The target is the Rap1a immunity protein domain-containing protein from Betaproteobacteria.

Target sequence: MSKSSTGSRTSALVLVSALLVGQASAMSLRELQALEITEEQGENFASYYLVGVMEGALEAQLHAARNGAKAVICLKGRSLEPHMARHLFDAERQRNAGVYEADMPVSLVMTNALTQVYPC

Starting minibinder sequence: EPARMAGLTPEEARAVLDEFLRRIKEGGATEADIQEFGQRKPDAPMLKEIYEATKDKELVVRLLDAMYQ

In silico complex, binder last:
């Protein structure tokens, strides 16, 4: 479909797959911040998204550990409340402000936050 | 209290913001103005103030890009 477009890029089938795969690493820092600043419900959407990213990072850790990877996030019986996602994310961005580039995924920041705050 | 822009006092940051907004209102900021302002690392409340004053989503995206290099 879109591969036959004049753009000399991926087809519609590949475009949809590439968008989904490209977004599998999640929204970039730039995209999240632009959403928060320019959209009326942006802060609410971003907070909801961060909860999903936090929960996804914990699930990915569990999956990796079940497959033999060494765990790097250890909750040690703690439960993470949804509102903690924003706090973890913001603290990590502040702690390492010079490290993160605009096109880096939000999920990278969240994974690093969880690893820092809940180390093994 | 964290600085609203890297390396500036809150009073200095306010002055920089007011001048930037004045330039936008007078006919728009140049690309150089946008790059210079963004490289000062404005915080989220300041960016939100800029958006509310201008209603220009593209300006905010350009500022964010300048902030990250």
């Amino acid at each position: 479909m879109s591969k036959s477009s004049t753009g000399s890029r991926t087809s519609a089938l590949v475009l949809v797959s590439a968008l989904l795969v490209g977004q599998a690493s999640a929204m970039s820092l730039r995209e999240l911040q632009a959403l928060e600043i320019t959209e009326e419900q942006g802060e609410n959407f971003a907070s909801y998204y961060l909860v999903g990213v936090m929960e996804g990072a914990l699930e990915a850790q569990l999956h990796a550990a079940r497959n033999g990877a060494k765990a790097v996030i250890c909750l040690k019986g703690r439960s993470l409340e949804p509102h903690m996602a924003r706090h973890l994310f913001d603290a990590e961005r502040q702690r390492n402000a010079g490290v993160y580039e605009a096109d880096m995924p939000v999920s990278l920041v969240m994974t690093n936050a969880l690893t820092q705050v809940y180390p093994c | 209290e964290p600085a609203r822009m890297a390396g500036l006092t809150p009073e200095e940051a306010r002055a920089v913001l007011d001048e930037f907004l004045r330039r936008i209102k007078e006919g728009g900021a140049t690309e150089a103005d946008i790059q210079e302002f963004g490289q000062r690392k404005p915080d989220a409340p300041m960016l939100k103030e800029i958006y509310e004053a201008t209603k220009d989503k593209e300006l905010v995206v350009r500022l964010l890009d300048a902030m990250y290099q």

Every structure and binding outcome here comes from a computed prediction, and none was measured.

## Mutant 1: position 65

Changing D to E at position 65, in the binder's fourth helix, weakened predicted binding relative to the starting design, which served as the first parent. Glutamate keeps the negative charge and extends it by one carbon. Neither design could be placed reliably on the target, so no contacts explained the difference.

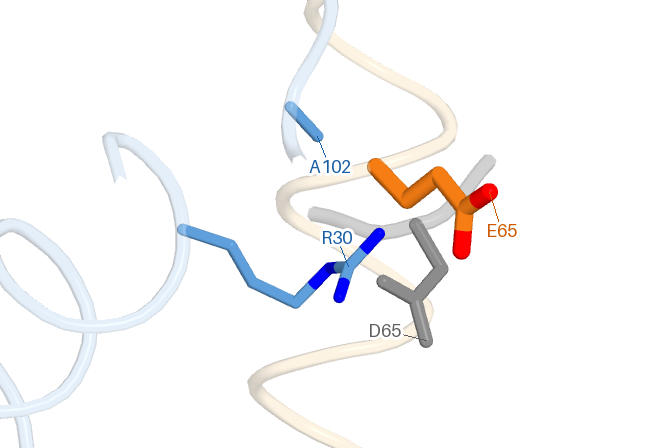
D to E at binder position 65, with the old side chain in gray, the new one in orange and target residues R30 and A102 in blue. These views use one predicted model apiece and draw its polar contacts as dashes; the text follows the consensus of the predictions, so the two can differ.

## Mutant 2: positions 60, 61 and 64

This mutant combined V to W at position 60, V to K at position 61 and L to V at position 64, and was predicted to bind more weakly. The fourth helix gained a bulky ring and a positive charge while another side chain shrank. With the binding mode still uncertain, no single mutation could be blamed.

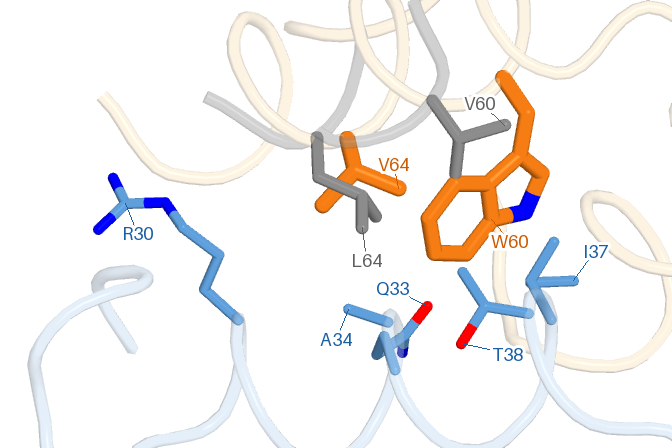
L to V at position 64 and V to W at position 60, with target residues R30, Q33, A34, I37 and T38.

## Mutant 3: position 48

Predicted binding was weaker with K to Q at position 48, in the binder's third helix. Glutamine remains polar but lacks lysine's positive charge. Neither parent nor mutant had a dependable placement that could show what this charge did.

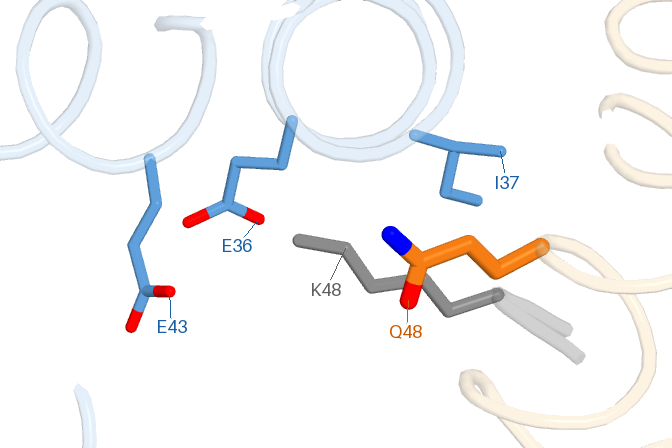
K to Q at position 48, with target residues E36, I37 and E43.

## Mutant 4: position 48

The mutation K to N at position 48 also gave weaker predicted binding. That both neutral amides fell short suggested a role for lysine's charge or reach, although there were no trustworthy contacts to support this. The starting design remained the parent.

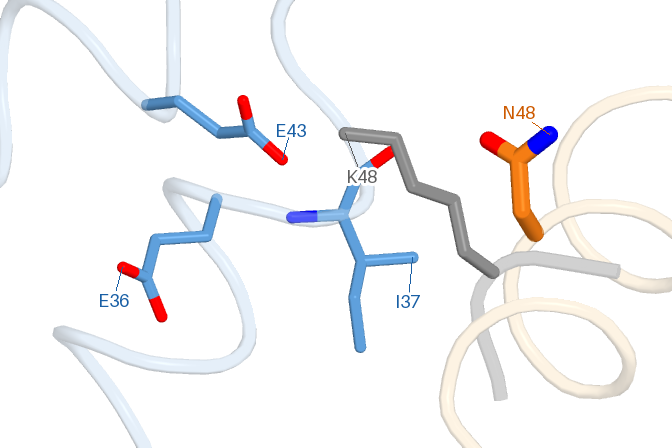
K to N at position 48, with target residues E36, I37 and E43.

## Mutant 5: position 61

With V to D at position 61, in the fourth helix, the binder was predicted to bind more tightly. It now took up a well-defined position on the target, with D61 resting against target R30. An acidic side chain probably suited this positively charged neighbor better than valine had, although no salt bridge appeared. This mutant became the parent.

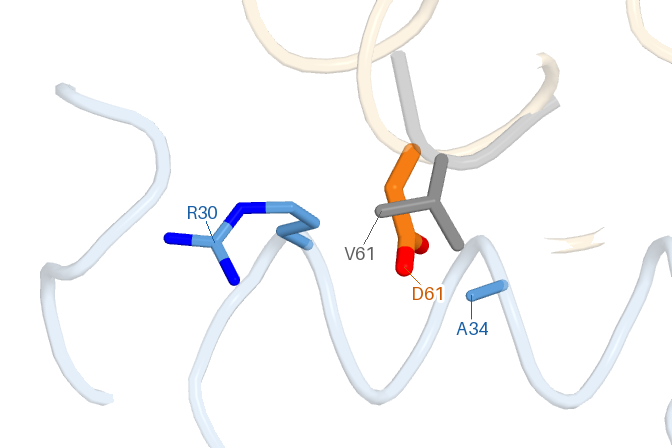
V to D at position 61, with target residues R30 and A34.

## Mutant 6: position 64

Changing L to D at position 64 made predicted binding far weaker. In the parent, L64 projected from the fourth helix onto target R30, Q33 and A34, whereas the mutant had no reliable placement. Alanine and the carbon stems of arginine and glutamine can offer a nonpolar surface, and burying a carboxylate there was probably costly. The acid that had helped at position 61 did not suit a site one helical turn away.

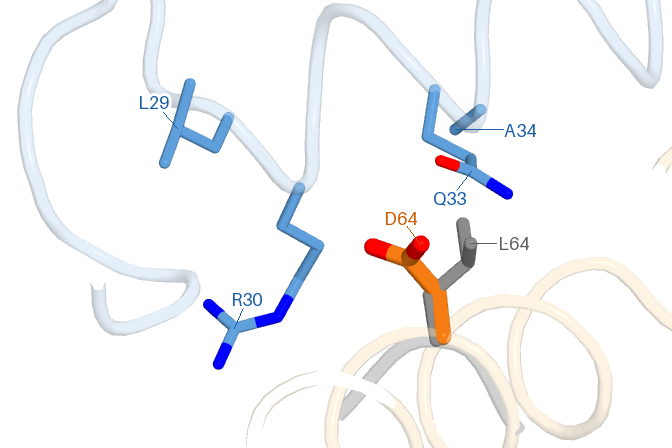
L to D at position 64, with target residues L29, R30, Q33 and A34.

## Mutant 7: position 48

The mutant carrying K to Y at position 48 was predicted to bind much more weakly. The parent's K48 only grazed target E36, I37 and E43, yet replacing it left the complex poorly defined. Lysine may have attracted the nearby glutamates, since opposite charges interact without close packing. A neutral aromatic ring would lose that attraction.

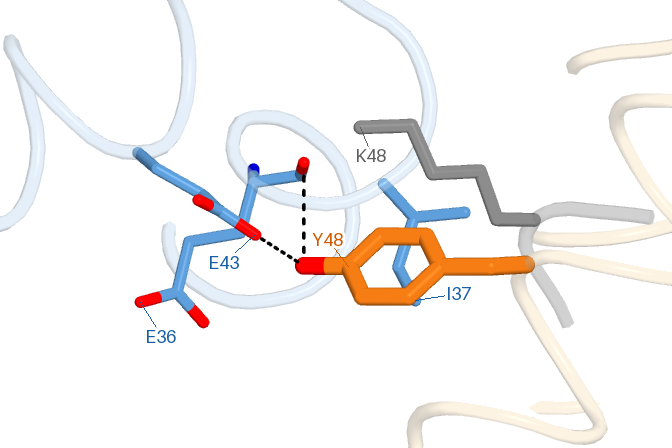
K to Y at position 48, with target residues E36, I37 and E43.

## Mutant 8: positions 51, 60 and 64

Together, Y to I at position 51, V to A at position 60 and L to F at position 64 gave far weaker predicted binding. In the parent, Y51 on the third helix lay against target T38, V60 met target I37 and T38, and L64 covered target R30, Q33 and A34. The mutant could not be positioned with confidence. The smaller side chains may have left gaps, or phenylalanine may have crowded its site, but these effects could not be separated.

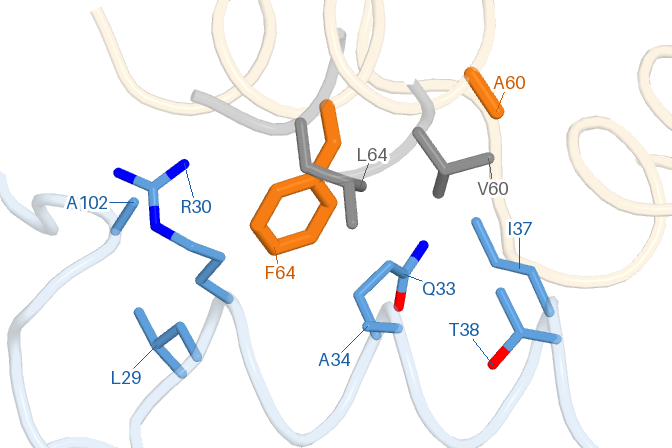
L to F at position 64 and V to A at position 60, with target residues including R30, Q33, A34, I37 and T38.

## Mutant 9: position 64

Predicted binding was much weaker after the mutation L to M at position 64. Leucine's contacts with target R30, Q33 and A34 gave way to an uncertain binding mode. Methionine is also hydrophobic, but it is unbranched and more flexible, which suggested that shape mattered here as well as nonpolar character.

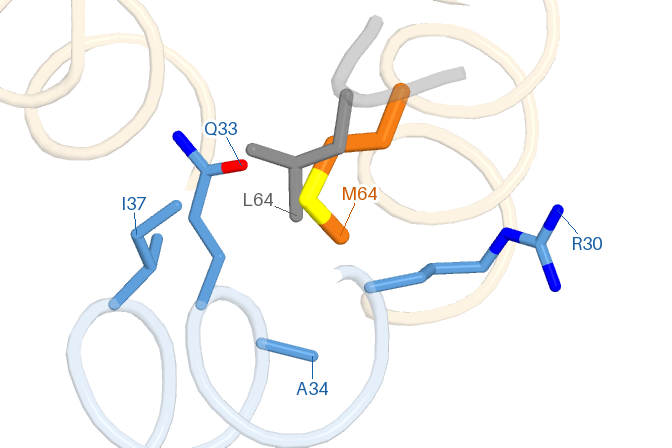
L to M at position 64, with target residues R30, Q33, A34 and I37.

## Mutant 10: position 64

With L to Q at position 64, the binder was predicted to bind far more weakly, and it again lacked a clear position on the target. Glutamine put a flexible polar group where leucine had covered target R30, Q33 and A34. An amide must shed water to enter an interface, and it may have found no hydrogen bonds to repay that cost.

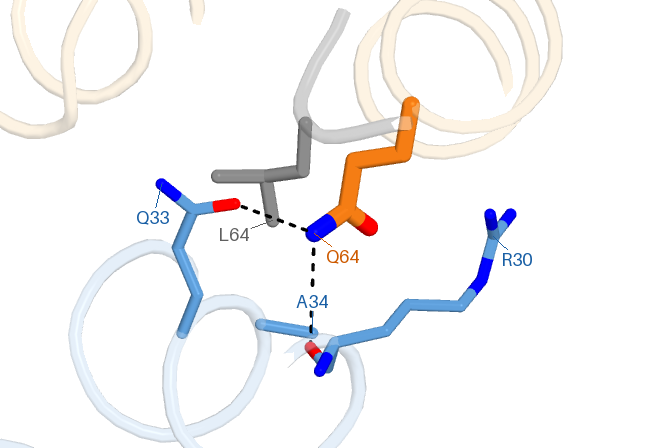
L to Q at position 64, with target residues R30, Q33 and A34.

## Mutant 11: position 51

Changing Y to N at position 51 greatly weakened predicted binding. Tyrosine had leaned on target T38, and the mutant gave no dependable complex. The short, polar asparagine probably could not replace the broad surface that a ring offers to threonine.

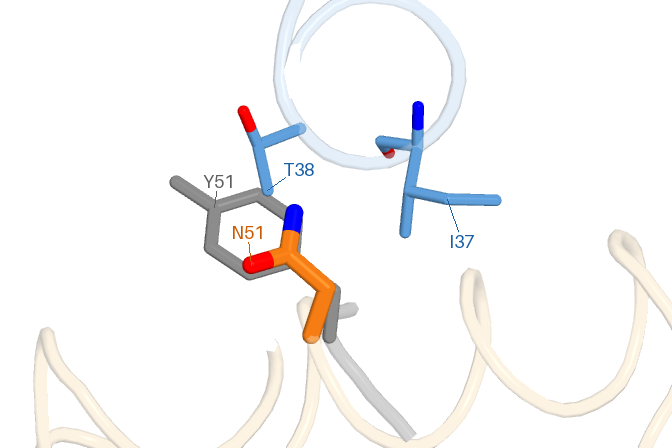
Y to N at position 51, with the mutant overlaid on the parent's pose and target residues I37 and T38 drawn.

## Mutant 12: position 68

The mutation Y to H at position 68, near the end of the fourth helix, led to weaker predicted binding. The parent's Y68 nestled among target L29, Q33, Y100, E101 and A102 and formed a hydrogen bond with that glutamine. With histidine, the placement became uncertain. Its smaller, more polar ring probably could not span this site between a target helix and loop while reaching the same hydrogen-bond partner. Mutant 5 was still the parent.

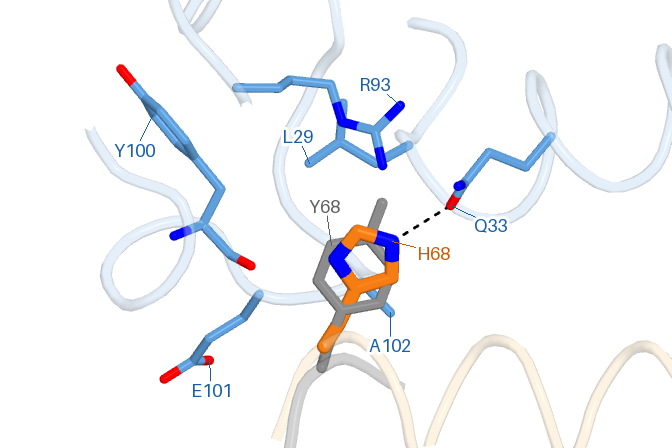
Y to H at position 68, with target residues L29, Q33, R93, Y100, E101 and A102.

## Mutant 13: position 64

The mutant carrying L to I at position 64 was predicted to bind far more tightly. Isoleucine touched target R30, Q33 and A34 just as leucine had, so the contact partners alone did not explain the gain. The two residues are equal in size, but isoleucine branches nearer the backbone and may have fitted this surface more snugly. Valine branches in the same way, but it is smaller and had been tried only alongside other mutations. This mutant became the parent, carrying D61 and I64.

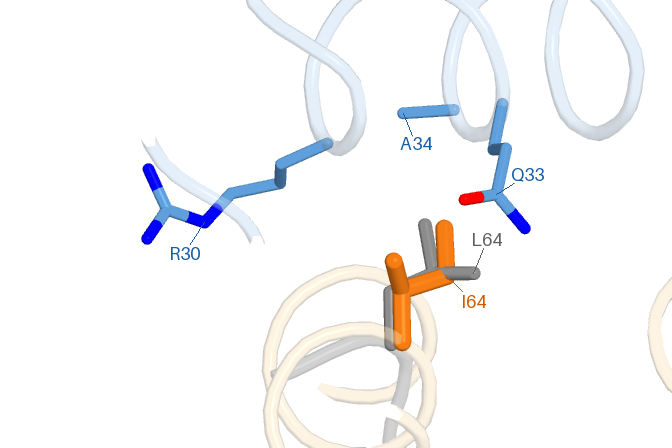
L to I at position 64, with target residues R30, Q33 and A34.

## Mutant 14: position 65

Changing D to V at position 65 left predicted binding essentially unchanged. The parent's D65 lay against target R30 and formed a salt bridge with it. Valine kept the contact without the charge, and binder D61 took over the salt bridge. This exchange may explain why losing a charged interaction made so little difference. The parent was retained.

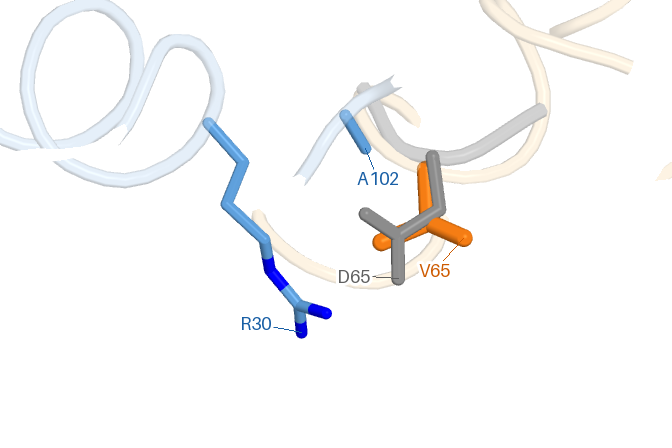
D to V at position 65, with target residues R30 and A102.

## Mutant 15: position 51

Predicted binding was far weaker with Y to Q at position 51. The parent's ring again rested on target T38, while the mutant had no settled binding mode. Glutamine is longer than the asparagine tried earlier, yet it too was a poor substitute, suggesting that the site favored tyrosine's bulk and flat surface.

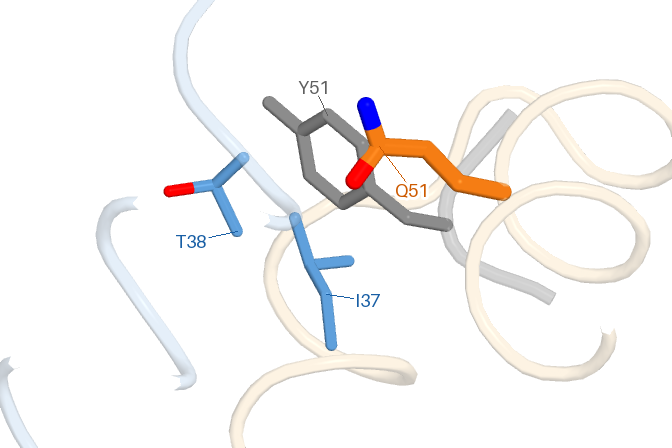
Y to Q at position 51, with target residues I37 and T38.

## Mutant 16: positions 48, 57 and 67

This mutant combined K to Y at position 48, K to N at position 57 and M to N at position 67, and was predicted to bind much more weakly. In the parent, K48 contacted target I37 and formed a salt bridge with target E43. On the fourth helix, K57 lay along target T38 and made a salt bridge with target E39, while M67 only brushed target Q33.

The mutant could not be placed reliably. Losing the lysines that faced the target's glutamates was a plausible cause, consistent with mutant 7, but each mutation's share was unknown. Mutant 13 remained the parent.

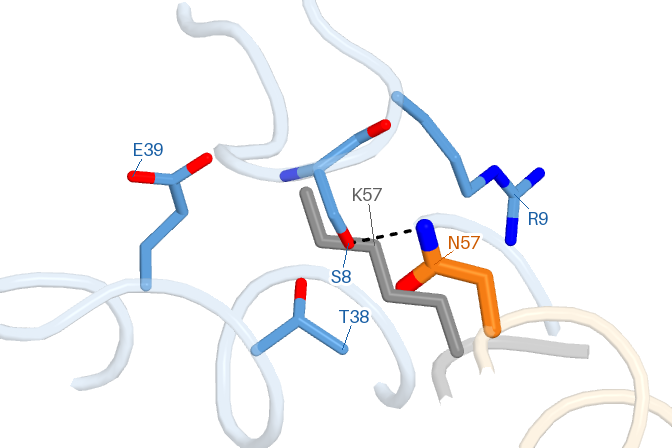
K to N at position 57, with target residues S8, R9, T38 and E39.

## Mutant 17: positions 29, 65 and 67

Together, A to L at position 29, D to V at position 65 and M to Q at position 67 gave stronger predicted binding. Position 29, in a binder loop, had no consistent contact with the target before or after. As in mutant 14, V65 stayed against target R30 while binder D61 picked up the salt bridge. Q67 formed a hydrogen bond with target Q33, which methionine had scarcely reached.

That hydrogen bond was a plausible source of the gain, since V65 alone had changed little. However, neither L29 nor Q67 was tested separately, so the credit belonged to the combination. All three mutations were kept.

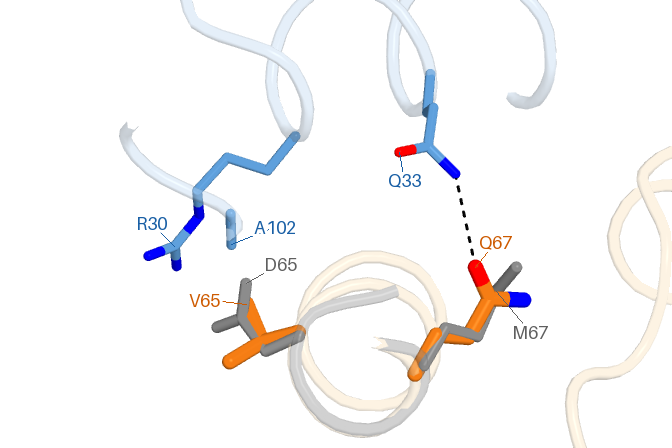
D to V at position 65 and M to Q at position 67, with target residues R30, Q33 and A102.

## The resulting design

Mutant 17 was the best design overall and was predicted to bind far more tightly than the starting minibinder, with a confidently modelled interface. It differed from the start in carrying L29, D61, I64, V65 and Q67.

Final sequence: EPARMAGLTPEEARAVLDEFLRRIKEGGLTEADIQEFGQRKPDAPMLKEIYEATKDKELVDRLIVAQYQ

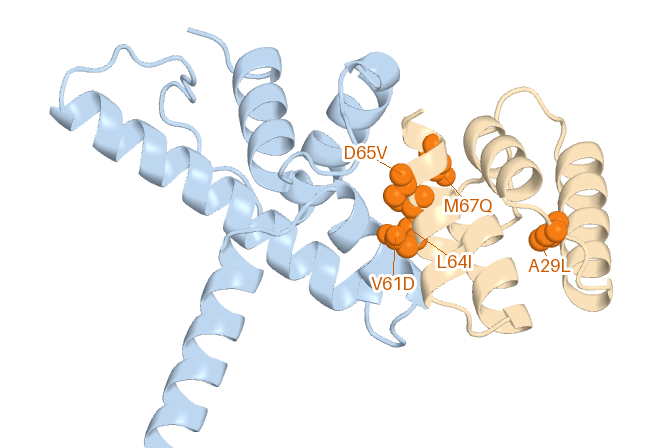
The whole final complex, with the target in pale blue, the binder in pale orange and the side chains that differ from the start as orange spheres.

## What the predictions favored

The binder's third and fourth helices carried the interface, and the predictions favored well-fitted nonpolar surfaces at its center. Isoleucine was preferred at position 64, against target R30, Q33 and A34. Beside it, binder L47, Y51 and V60 together covered target I37 and T38, although L47 was never varied and V60 was changed only in combinations. Tyrosine was preferred at both 51 and 68. In the final complex, Y68 lay among target L29, Q33 and the loop from Y100 to A102, with hydrogen bonds to target Q33 and R93.

Around this center, the predictions favored complementary charges: aspartate at 61 for target R30, lysine at 48 for target E43 and, less certainly, lysine at 57 for target E39. With D61 present, position 65 accepted either aspartate or valine. Glutamine at 67 offered target Q33 a hydrogen bond that may have helped.

The changes to avoid, by these predictions, were an acidic, polar or flexible unbranched side chain at 64, an amide in place of the ring at 51, histidine at 68 and the loss of the positive charge at 48.